# Side-chain swaps in a nanobody against ribose-5-phosphate isomerase

The target is ribose-5-phosphate isomerase from Aerococcaceae.

Target sequence, possibly a single domain: MKLIDVTNSHSDLVTRQLENTDSHSVRVYSVGPCTVIYTIANTHQNIIIINKTRPVRQREIDFVLGKLLPDTNVDELETIKGDNFIQFELKN

Starting nanobody, numbered sequentially rather than by an antibody scheme: QLQLVESGGGLVQAGGSMRLSCAASGTGIIYYMGWHRQAPGKQRELVARISLRTTYYDDSVKGRFTISRDNTKNTVYLQMNSLKVEDTAVYYCAAFVIVDRGGDYVPGDYWGQGTQVTVSS

Folding the sequences together gives this model.
Amino acid sequence: MKLIDVTNSHSDLVTRQLENTDSHSVRVYSVGPCTVIYTIANTHQNIIIINKTRPVRQREIDFVLGKLLPDTNVDELETIKGDNFIQFELKN
Amino acid sequence: QLQLVESGGGLVQAGGSMRLSCAASGTGIIYYMGWHRQAPGKQRELVARISLRTTYYDDSVKGRFTISRDNTKNTVYLQMNSLKVEDTAVYYCAAFVIVDRGGDYVPGDYWGQGTQVTVSS
Repeated sequence: MKLIDVTNSHSDLVTRQLENTDSHSVRVYSVGPCTVIYTIANTHQNIIIINKTRPVRQREIDFVLGKLLPDTNVDELETIKGDNFIQFELKN
Repeated sequence: QLQLVESGGGLVQAGGSMRLSCAASGTGIIYYMGWHRQAPGKQRELVARISLRTTYYDDSVKGRFTISRDNTKNTVYLQMNSLKVEDTAVYYCAAFVIVDRGGDYVPGDYWGQGTQVTVSS
């Protein structure tokens, strides 16, 4: 698996999130069939992993968190699971 | 699409308490939920906001208001204590949401219809 930066293909999402939230960094990655949205704000970081057609797999979660939050224990994260996404928040 | 339904407003005496609720239904990934208010003759202002668990409060309500979120129900609550006449306003639930539109992820702002809160002296 590779973390491919595709932020430039999502410029509307990036611009609107930076303008309408307390975010100061928004990056979008492709990881196999998944899209990853990584947002850094003053008080927290947010990671959304999305697969359009199936639940996100644990191997995809572990890869993404290992790349983007390598020094973070899972116990530090607030988590929401949906049918086709998982969302994490790390409080700063 | 996402729909926001507010409840819990009404009339309360100064010093009293009130709890507002907002249930989100539909599709999309909610990044923030929050409450704004608009008093007569004033602009709508942010009161409180919550991501998954990180909160923000306007200085005028810190220590009196508490926002919370039940992520299993996609519901946000605003507990309002020690209410003042100046808290009188229409309170609007709002959400910043990311939706899938044909392979693109597009942000959207969604608003409830508003609920009146009136604080009498």

All structures and binding outcomes here come from a structure prediction model, and none is measured in an experiment.

## CDR1, CDR2 and the target's strands

What happens when the starting binder takes Y to F at position 31, L to S at position 52 and R to G at position 53?

Prediction: Binding is predicted to be much weaker. Binder F31 lacks the hydroxyl for a hydrogen bond to target S23, S52 keeps only E89 from leucine's broad patch on the target, and G53 loses the salt bridge to target E78. No single swap can be blamed, and the start remains the working design.

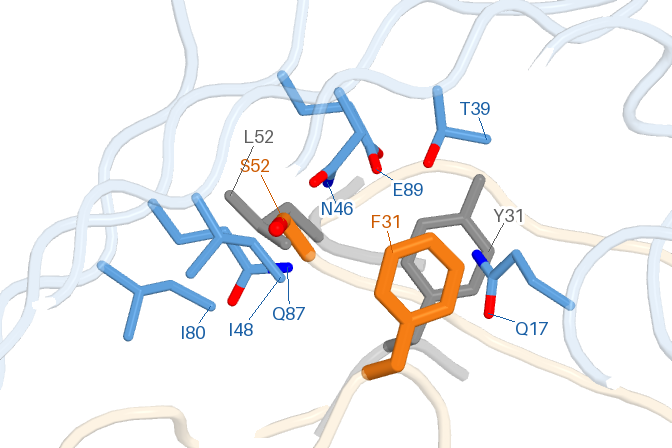
L to S at position 52 and Y to F at position 31, with old side chains gray, new ones orange, and target residues including Q17, N46 and E89 blue. Only one of the repeated predictions is pictured each time, with dashes for its possible hydrogen bonds; the text follows the consensus of the predictions, so the two can differ.

What does R to S at position 53 do alone?

Prediction: Predicted binding is improved. Serine gives up the salt bridge to target E78 and a hydrogen bond to the backbone of target E76, but still touches E78 and keeps its backbone bond to target E89. The contacts do not explain the gain, though they suggest that the charge pair is dispensable. This variant becomes the working design.

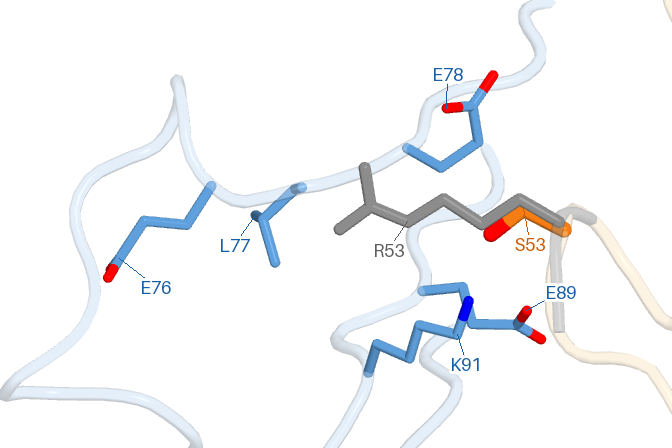
R to S at position 53, beside target E76, E78 and E89.

## The target's helix and the strands beside it

How does the binder fare with F to D at position 96, I to V at position 98 and Y to L at position 105?

Prediction: Predicted binding is essentially unchanged. In CDR3, D96 loses the ring's contacts with target Q17 and T21. The shorter V98 lets go of target I37, while L105 picks up I37 and leaves target K52. Losses and gains may offset each other, and the swaps are not kept.

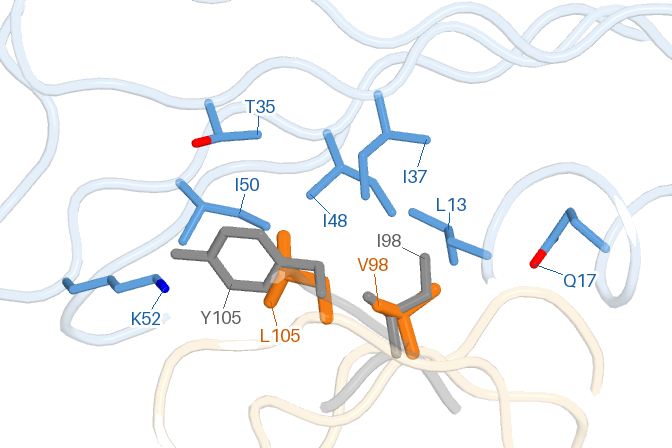
Y to L at position 105 and I to V at position 98, among target L13, T35, I37 and I50.

What follows from R to Y at position 49, in CDR2?

Prediction: The predicted effect is strongly negative. Arginine only grazes target N20 and D22, whereas tyrosine forms a hydrogen bond to D22, so the contacts do not account for the drop. A rigid ring may fit poorly at the base of this loop. The binder keeps R49.

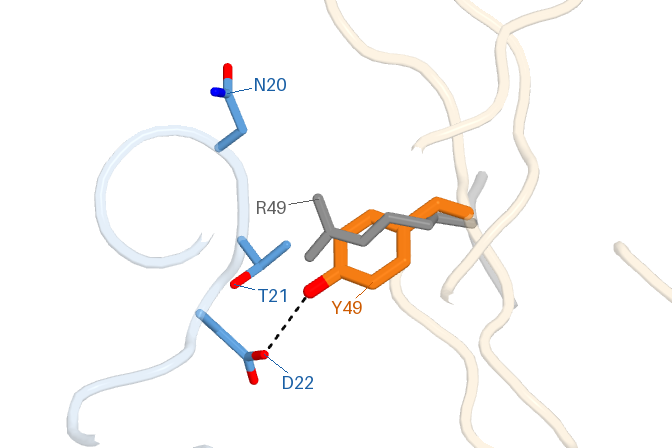
R to Y at position 49, near target N20, T21 and D22.

What about Y to G at position 31, in CDR1?

Prediction: This swap is predicted to impair binding severely. In the working design, tyrosine lies against target T39 and N46 and hydrogen-bonds to target H44. Glycine makes no lasting contact, and binder Y32 also loses its bond to target D22. Removing the side chain probably leaves a gap and loosens the loop, and the swap is dropped.

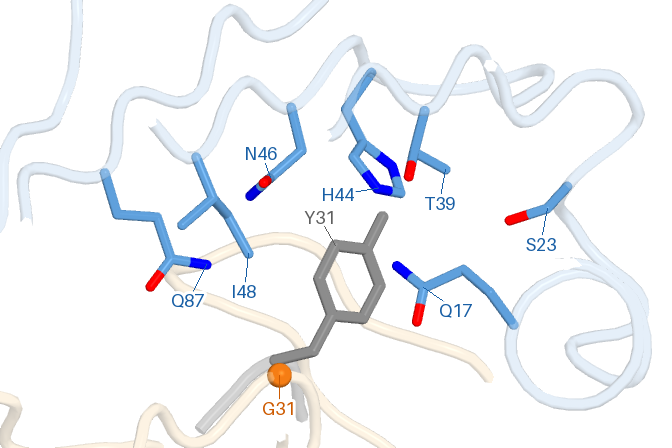
Y to G at position 31, with target T39, H44 and N46.

Does I to M at position 29 make a difference?

Prediction: It is predicted to be harmless, with no clear gain. Methionine rests on the same target residues as isoleucine, namely I48, I50 and F85. This hydrophobic patch appears to accept either a branched or a flexible nonpolar chain. The working design retains I29.

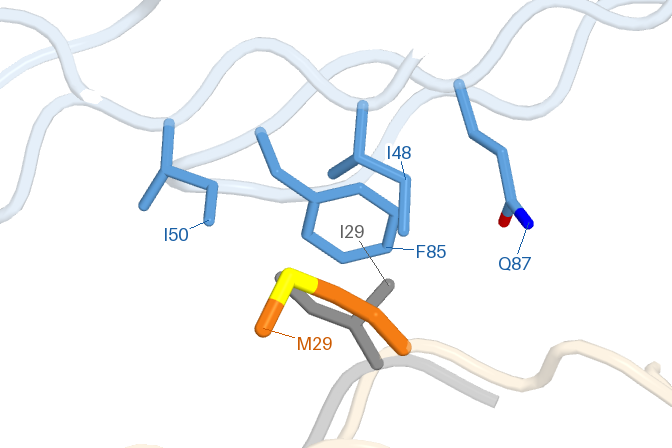
I to M at position 29, against target I48, I50 and F85.

How does P to E at position 107 affect the design?

Prediction: Predicted binding is reduced. The CDR3 proline sits against L13 and R16 of the target's helix. Glutamate keeps the backbone hydrogen bond to target R16 but trades that packing for contact with target Q17, which binder F96 no longer reaches. The spot seems to prefer a nonpolar surface despite the nearby positive charge, so the swap is set aside.

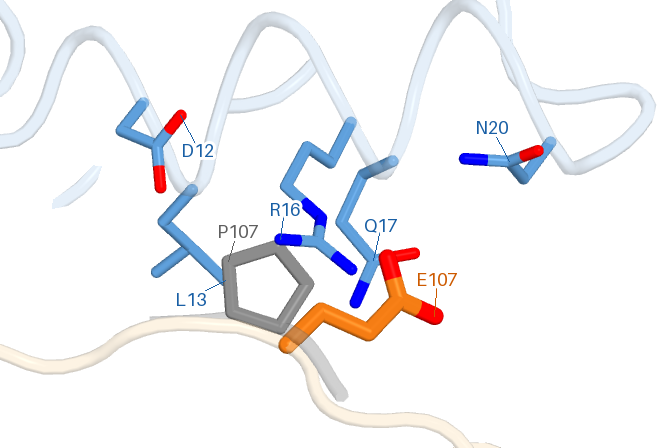
P to E at position 107, alongside target L13, R16 and Q17.

What is the effect of D to Q at position 109?

Prediction: The predicted effect is neutral. Aspartate forms a salt bridge with target R16, while uncharged glutamine finds no regular partner. The bridge apparently adds little, as is common where water competes for charged groups. The working design stays as it is.

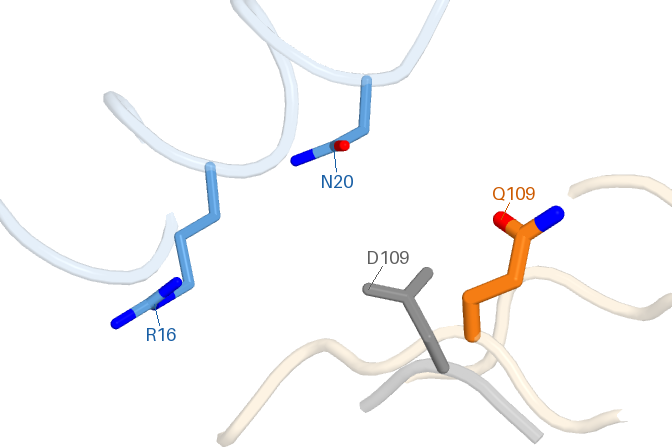
D to Q at position 109, near target R16 and N20.

## CDR2 and the loops around it

What comes of L to Y at position 52, S to N at position 53 and F to Y at position 96?

Prediction: Together they are predicted to be very harmful. The binder cannot be placed on the target with confidence, so there are no reliable new contacts to interpret. All three swaps add bulk, two of them where CDR2 meets target E89, but crowding is only a possible cause. None is carried forward.

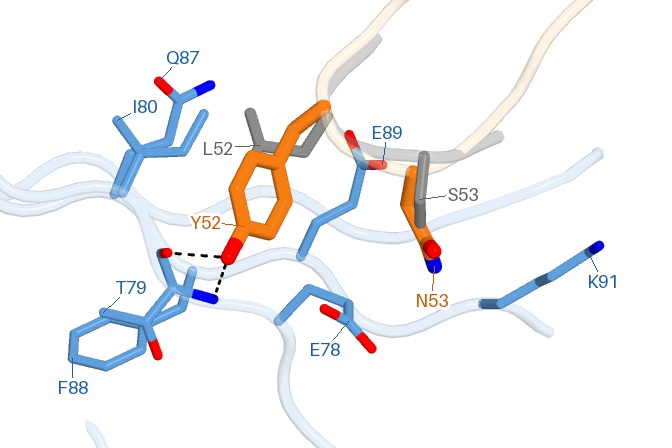
L to Y at position 52 and S to N at position 53, with target E78, I80 and E89.

And what of L to A at position 52, T to Y at position 54 and Y to Q at position 105?

Prediction: Predicted binding stays about the same. Binder A52 covers less surface than leucine but holds on to target I80 and the backbone bond to target E89. Binder Y54 leans on E89 in place of threonine's hydrogen bonds, and Q105 touches target L13 and I50. The new ring may make up for the smaller alanine, though nothing isolates that effect. The variant is not adopted.

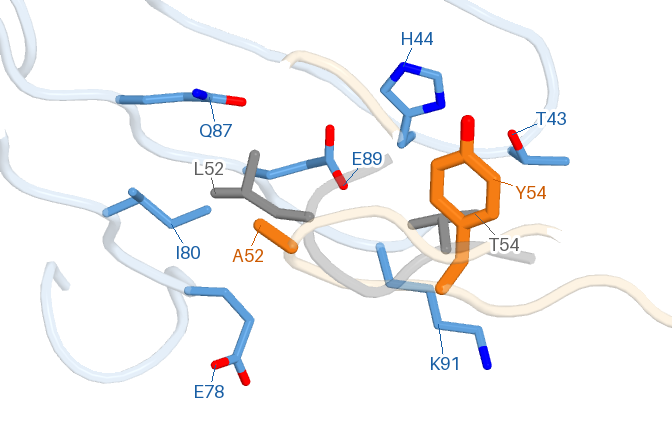
L to A at position 52 and T to Y at position 54, beside target H44, I80 and E89.

What does L to S at position 52 do by itself?

Prediction: Predicted binding is weaker. Serine preserves the backbone bond to target E89 and still meets target E78 and I80, but falls short of target T79, Q87 and F88. A small polar group is probably a poor cover for the surface that leucine buries. The binder keeps L52.

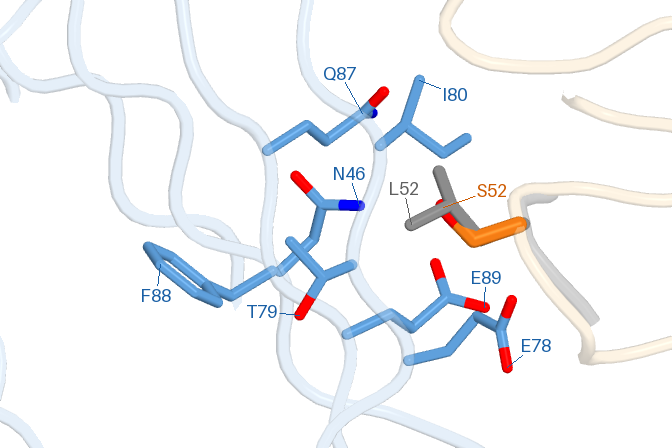
L to S at position 52, among target T79, I80, Q87, F88 and E89.

How do I to T at position 30, R to A at position 49 and Y to L at position 105 act together?

Prediction: Predicted binding is greatly reduced. Binder T30 brushes target Q87 just as isoleucine does, and A49 loses arginine's faint contact with target N20 and D22. Target K52 loses both the ring of binder Y105 and a salt bridge from binder D100. Since L105 also appears in a neutral variant, suspicion falls on the other swaps or on the combination. All three are discarded.

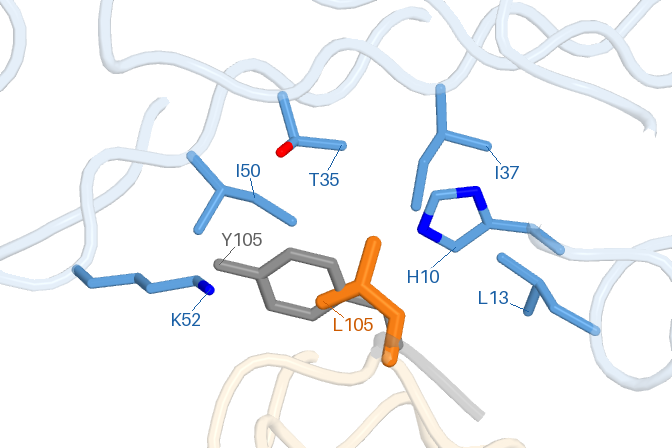
Y to L at position 105, with target T35, I50 and K52.

## The three loops across helix and strands

What happens with D to E at position 104, in CDR3?

Prediction: The swap is predicted to improve binding. Aspartate hardly reaches target S9 and H10, whereas glutamate, one carbon longer, settles against H10. Binder Y105 now also touches that histidine and forms a backbone hydrogen bond to it. With the charge unchanged, extra reach is the likely benefit. E104 joins S53 in the working design.

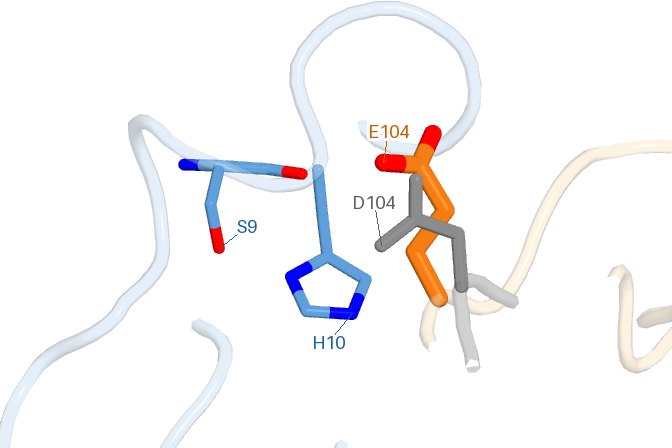
D to E at position 104, next to target S9 and H10.

Where do I to V at position 29, Y to F at position 31 and D to F at position 109 lead?

Prediction: The predicted effect is negative. Binder V29 still covers target I48, I50 and F85. Binder F31 stays by target T39 and N46 without the hydrogen bond to target H44, and F109 exchanges the salt bridge to target R16 for contact with target N20. The cost cannot be divided among the swaps, and none is kept.

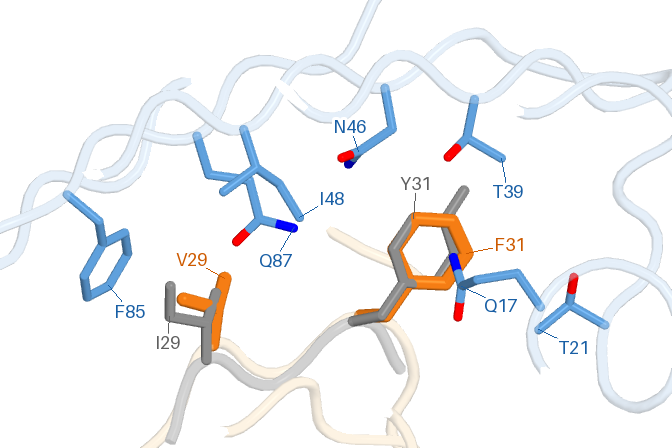
Y to F at position 31 and I to V at position 29, with target T39, N46, I48 and F85.

What if L to Y at position 52 is the only swap?

Prediction: Predicted binding is far weaker. Although larger, tyrosine touches only target I80 and E89 and loses the backbone bond to E89. CDR1 changes too, with binder I29 leaving target I48 and binder Y31 losing target T39 and H44. The ring seems too bulky to let CDR2 sit properly against the strand, so leucine stays.

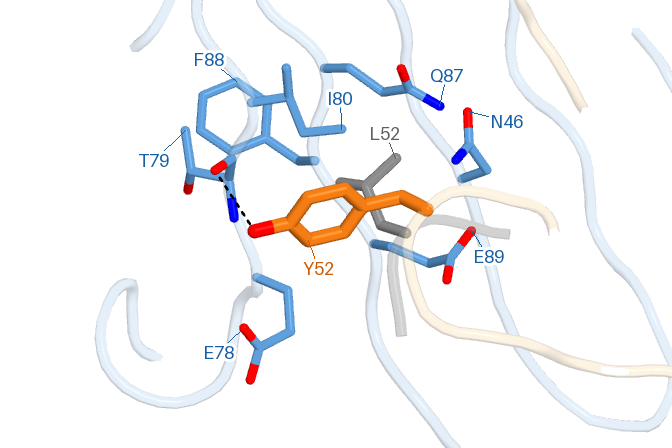
L to Y at position 52, among target E78, I80, Q87 and E89.

How does the binder respond to D to G at position 109?

Prediction: This is predicted to be highly harmful. The salt bridge to target R16 disappears, but glutamine loses it too without penalty, so that is unlikely to be the whole cause. Glycine may instead make CDR3 too flexible, since binder F96 leaves target R16, I98 leaves target I37, and Y105 loses its backbone bond to target H10. The swap is dropped.

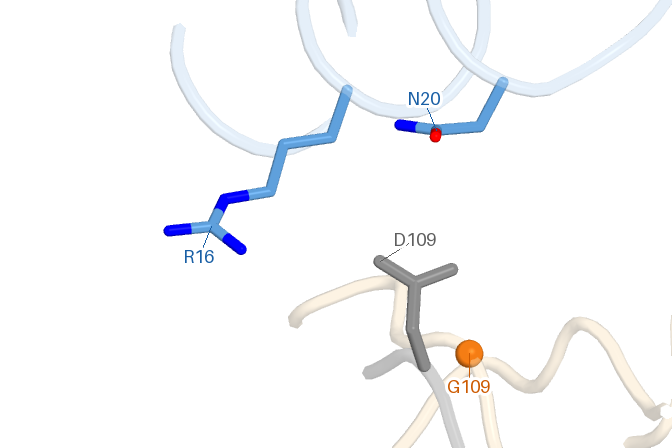
D to G at position 109, near target R16 and N20.

Does T to S at position 54 matter?

Prediction: Predicted binding is about level with the working design. Serine keeps the backbone bond to target E89 and the contact with target H44, while its hydroxyl turns from E89 to target T43. Threonine's methyl group appears to contribute little. The binder continues with T54.

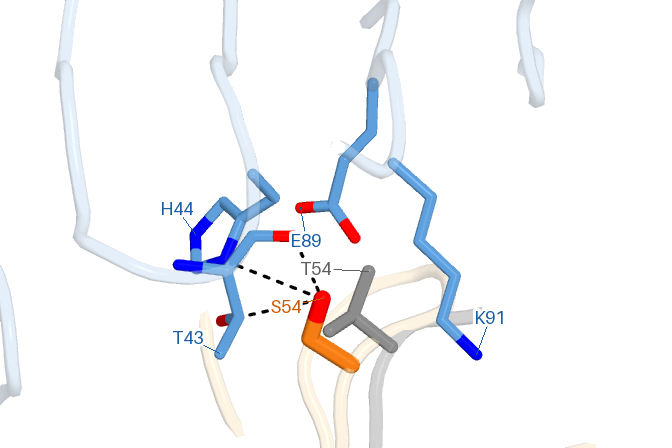
T to S at position 54, beside target T43, H44 and E89.

What results from I to R at position 29, Y to H at position 31 and D to E at position 109?

Prediction: The set is predicted to impair binding sharply. Binder R29 brings a charge to the hydrophobic patch and loses target I48. Binder H31 bonds to target Q17 but leaves target T39, H44 and N46, and E109 makes no salt bridge to target R16 despite its charge. Any of these could contribute, and the working design is unchanged.

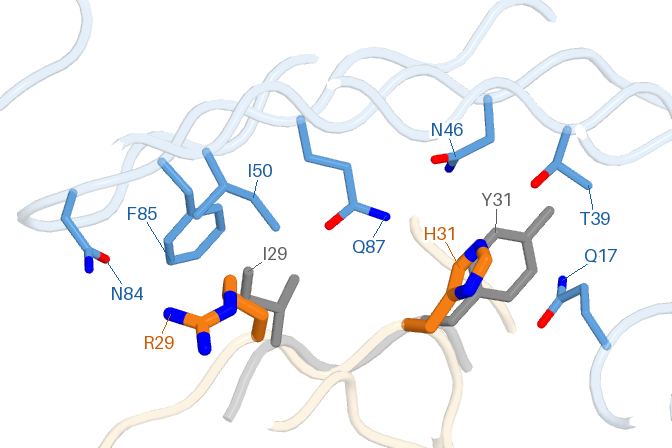
Y to H at position 31 and I to R at position 29, with target Q17, N46, I50 and F85.

What do Y to L at position 31, P to F at position 107 and D to Q at position 109 do together?

Prediction: Predicted binding is stronger. Binder F107 spreads along the target's helix, over L13, R16, Q17 and N20 and on to T21. Binder Q109 replaces the salt bridge to target R16 with a hydrogen bond to target N20, while L31 retains only target Q17. The ring's broad coverage is a plausible source of the gain, but no variant tests it alone. All three swaps enter the working design.

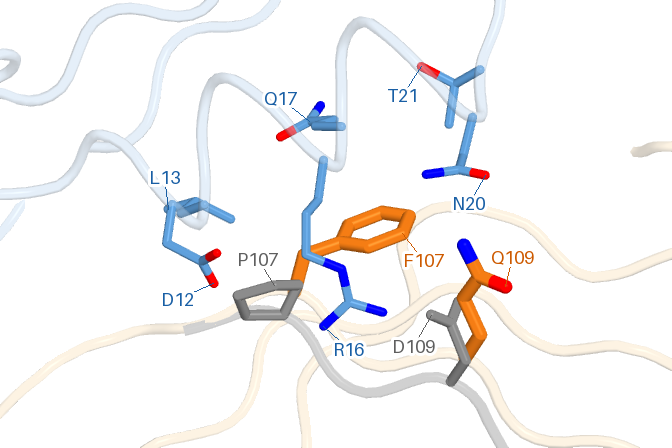
P to F at position 107 and D to Q at position 109, along target L13, R16, Q17, N20 and T21.

## The whole interface

The best design overall carries Y to L at position 31, R to S at position 53, D to E at position 104, P to F at position 107 and D to Q at position 109. Its predicted binding is far stronger than that of the start, and its interface is modelled with confidence.

Its sequence: QLQLVESGGGLVQAGGSMRLSCAASGTGIILYMGWHRQAPGKQRELVARISLSTTYYDDSVKGRFTISRDNTKNTVYLQMNSLKVEDTAVYYCAAFVIVDRGGEYVFGQYWGQGTQVTVSS

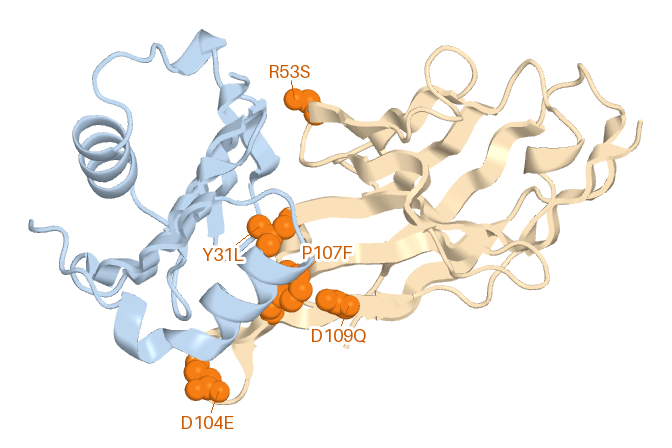
The whole final complex, with the target pale blue, the binder pale orange and side chains that differ from the start as orange spheres.

On the target's strands, the predictions favor backbone hydrogen bonds from binder positions 52 to 54 to target E89. Leucine suits position 52, serine is preferred to arginine at 53, and either threonine or serine serves at 54. Binder position 29 does well with isoleucine or methionine over target I48, I50 and F85, while binder I98 and Y105 cover the neighboring surface at target T35, I37 and I50.

Along the target's helix, the predictions favor glutamate at binder position 104, long enough to reach target H10. They also favor phenylalanine at 107 in combination with leucine at 31 and glutamine at 109. Position 31 thus appears to need a substantial side chain, though not necessarily an aromatic one. Salt bridges to target E78 and R16 seem optional.

The predictions argue against glycine at binder positions 31 and 109, tyrosine at 49 and 52, serine at 52 and glutamate at 107, each of which is predicted to weaken binding on its own.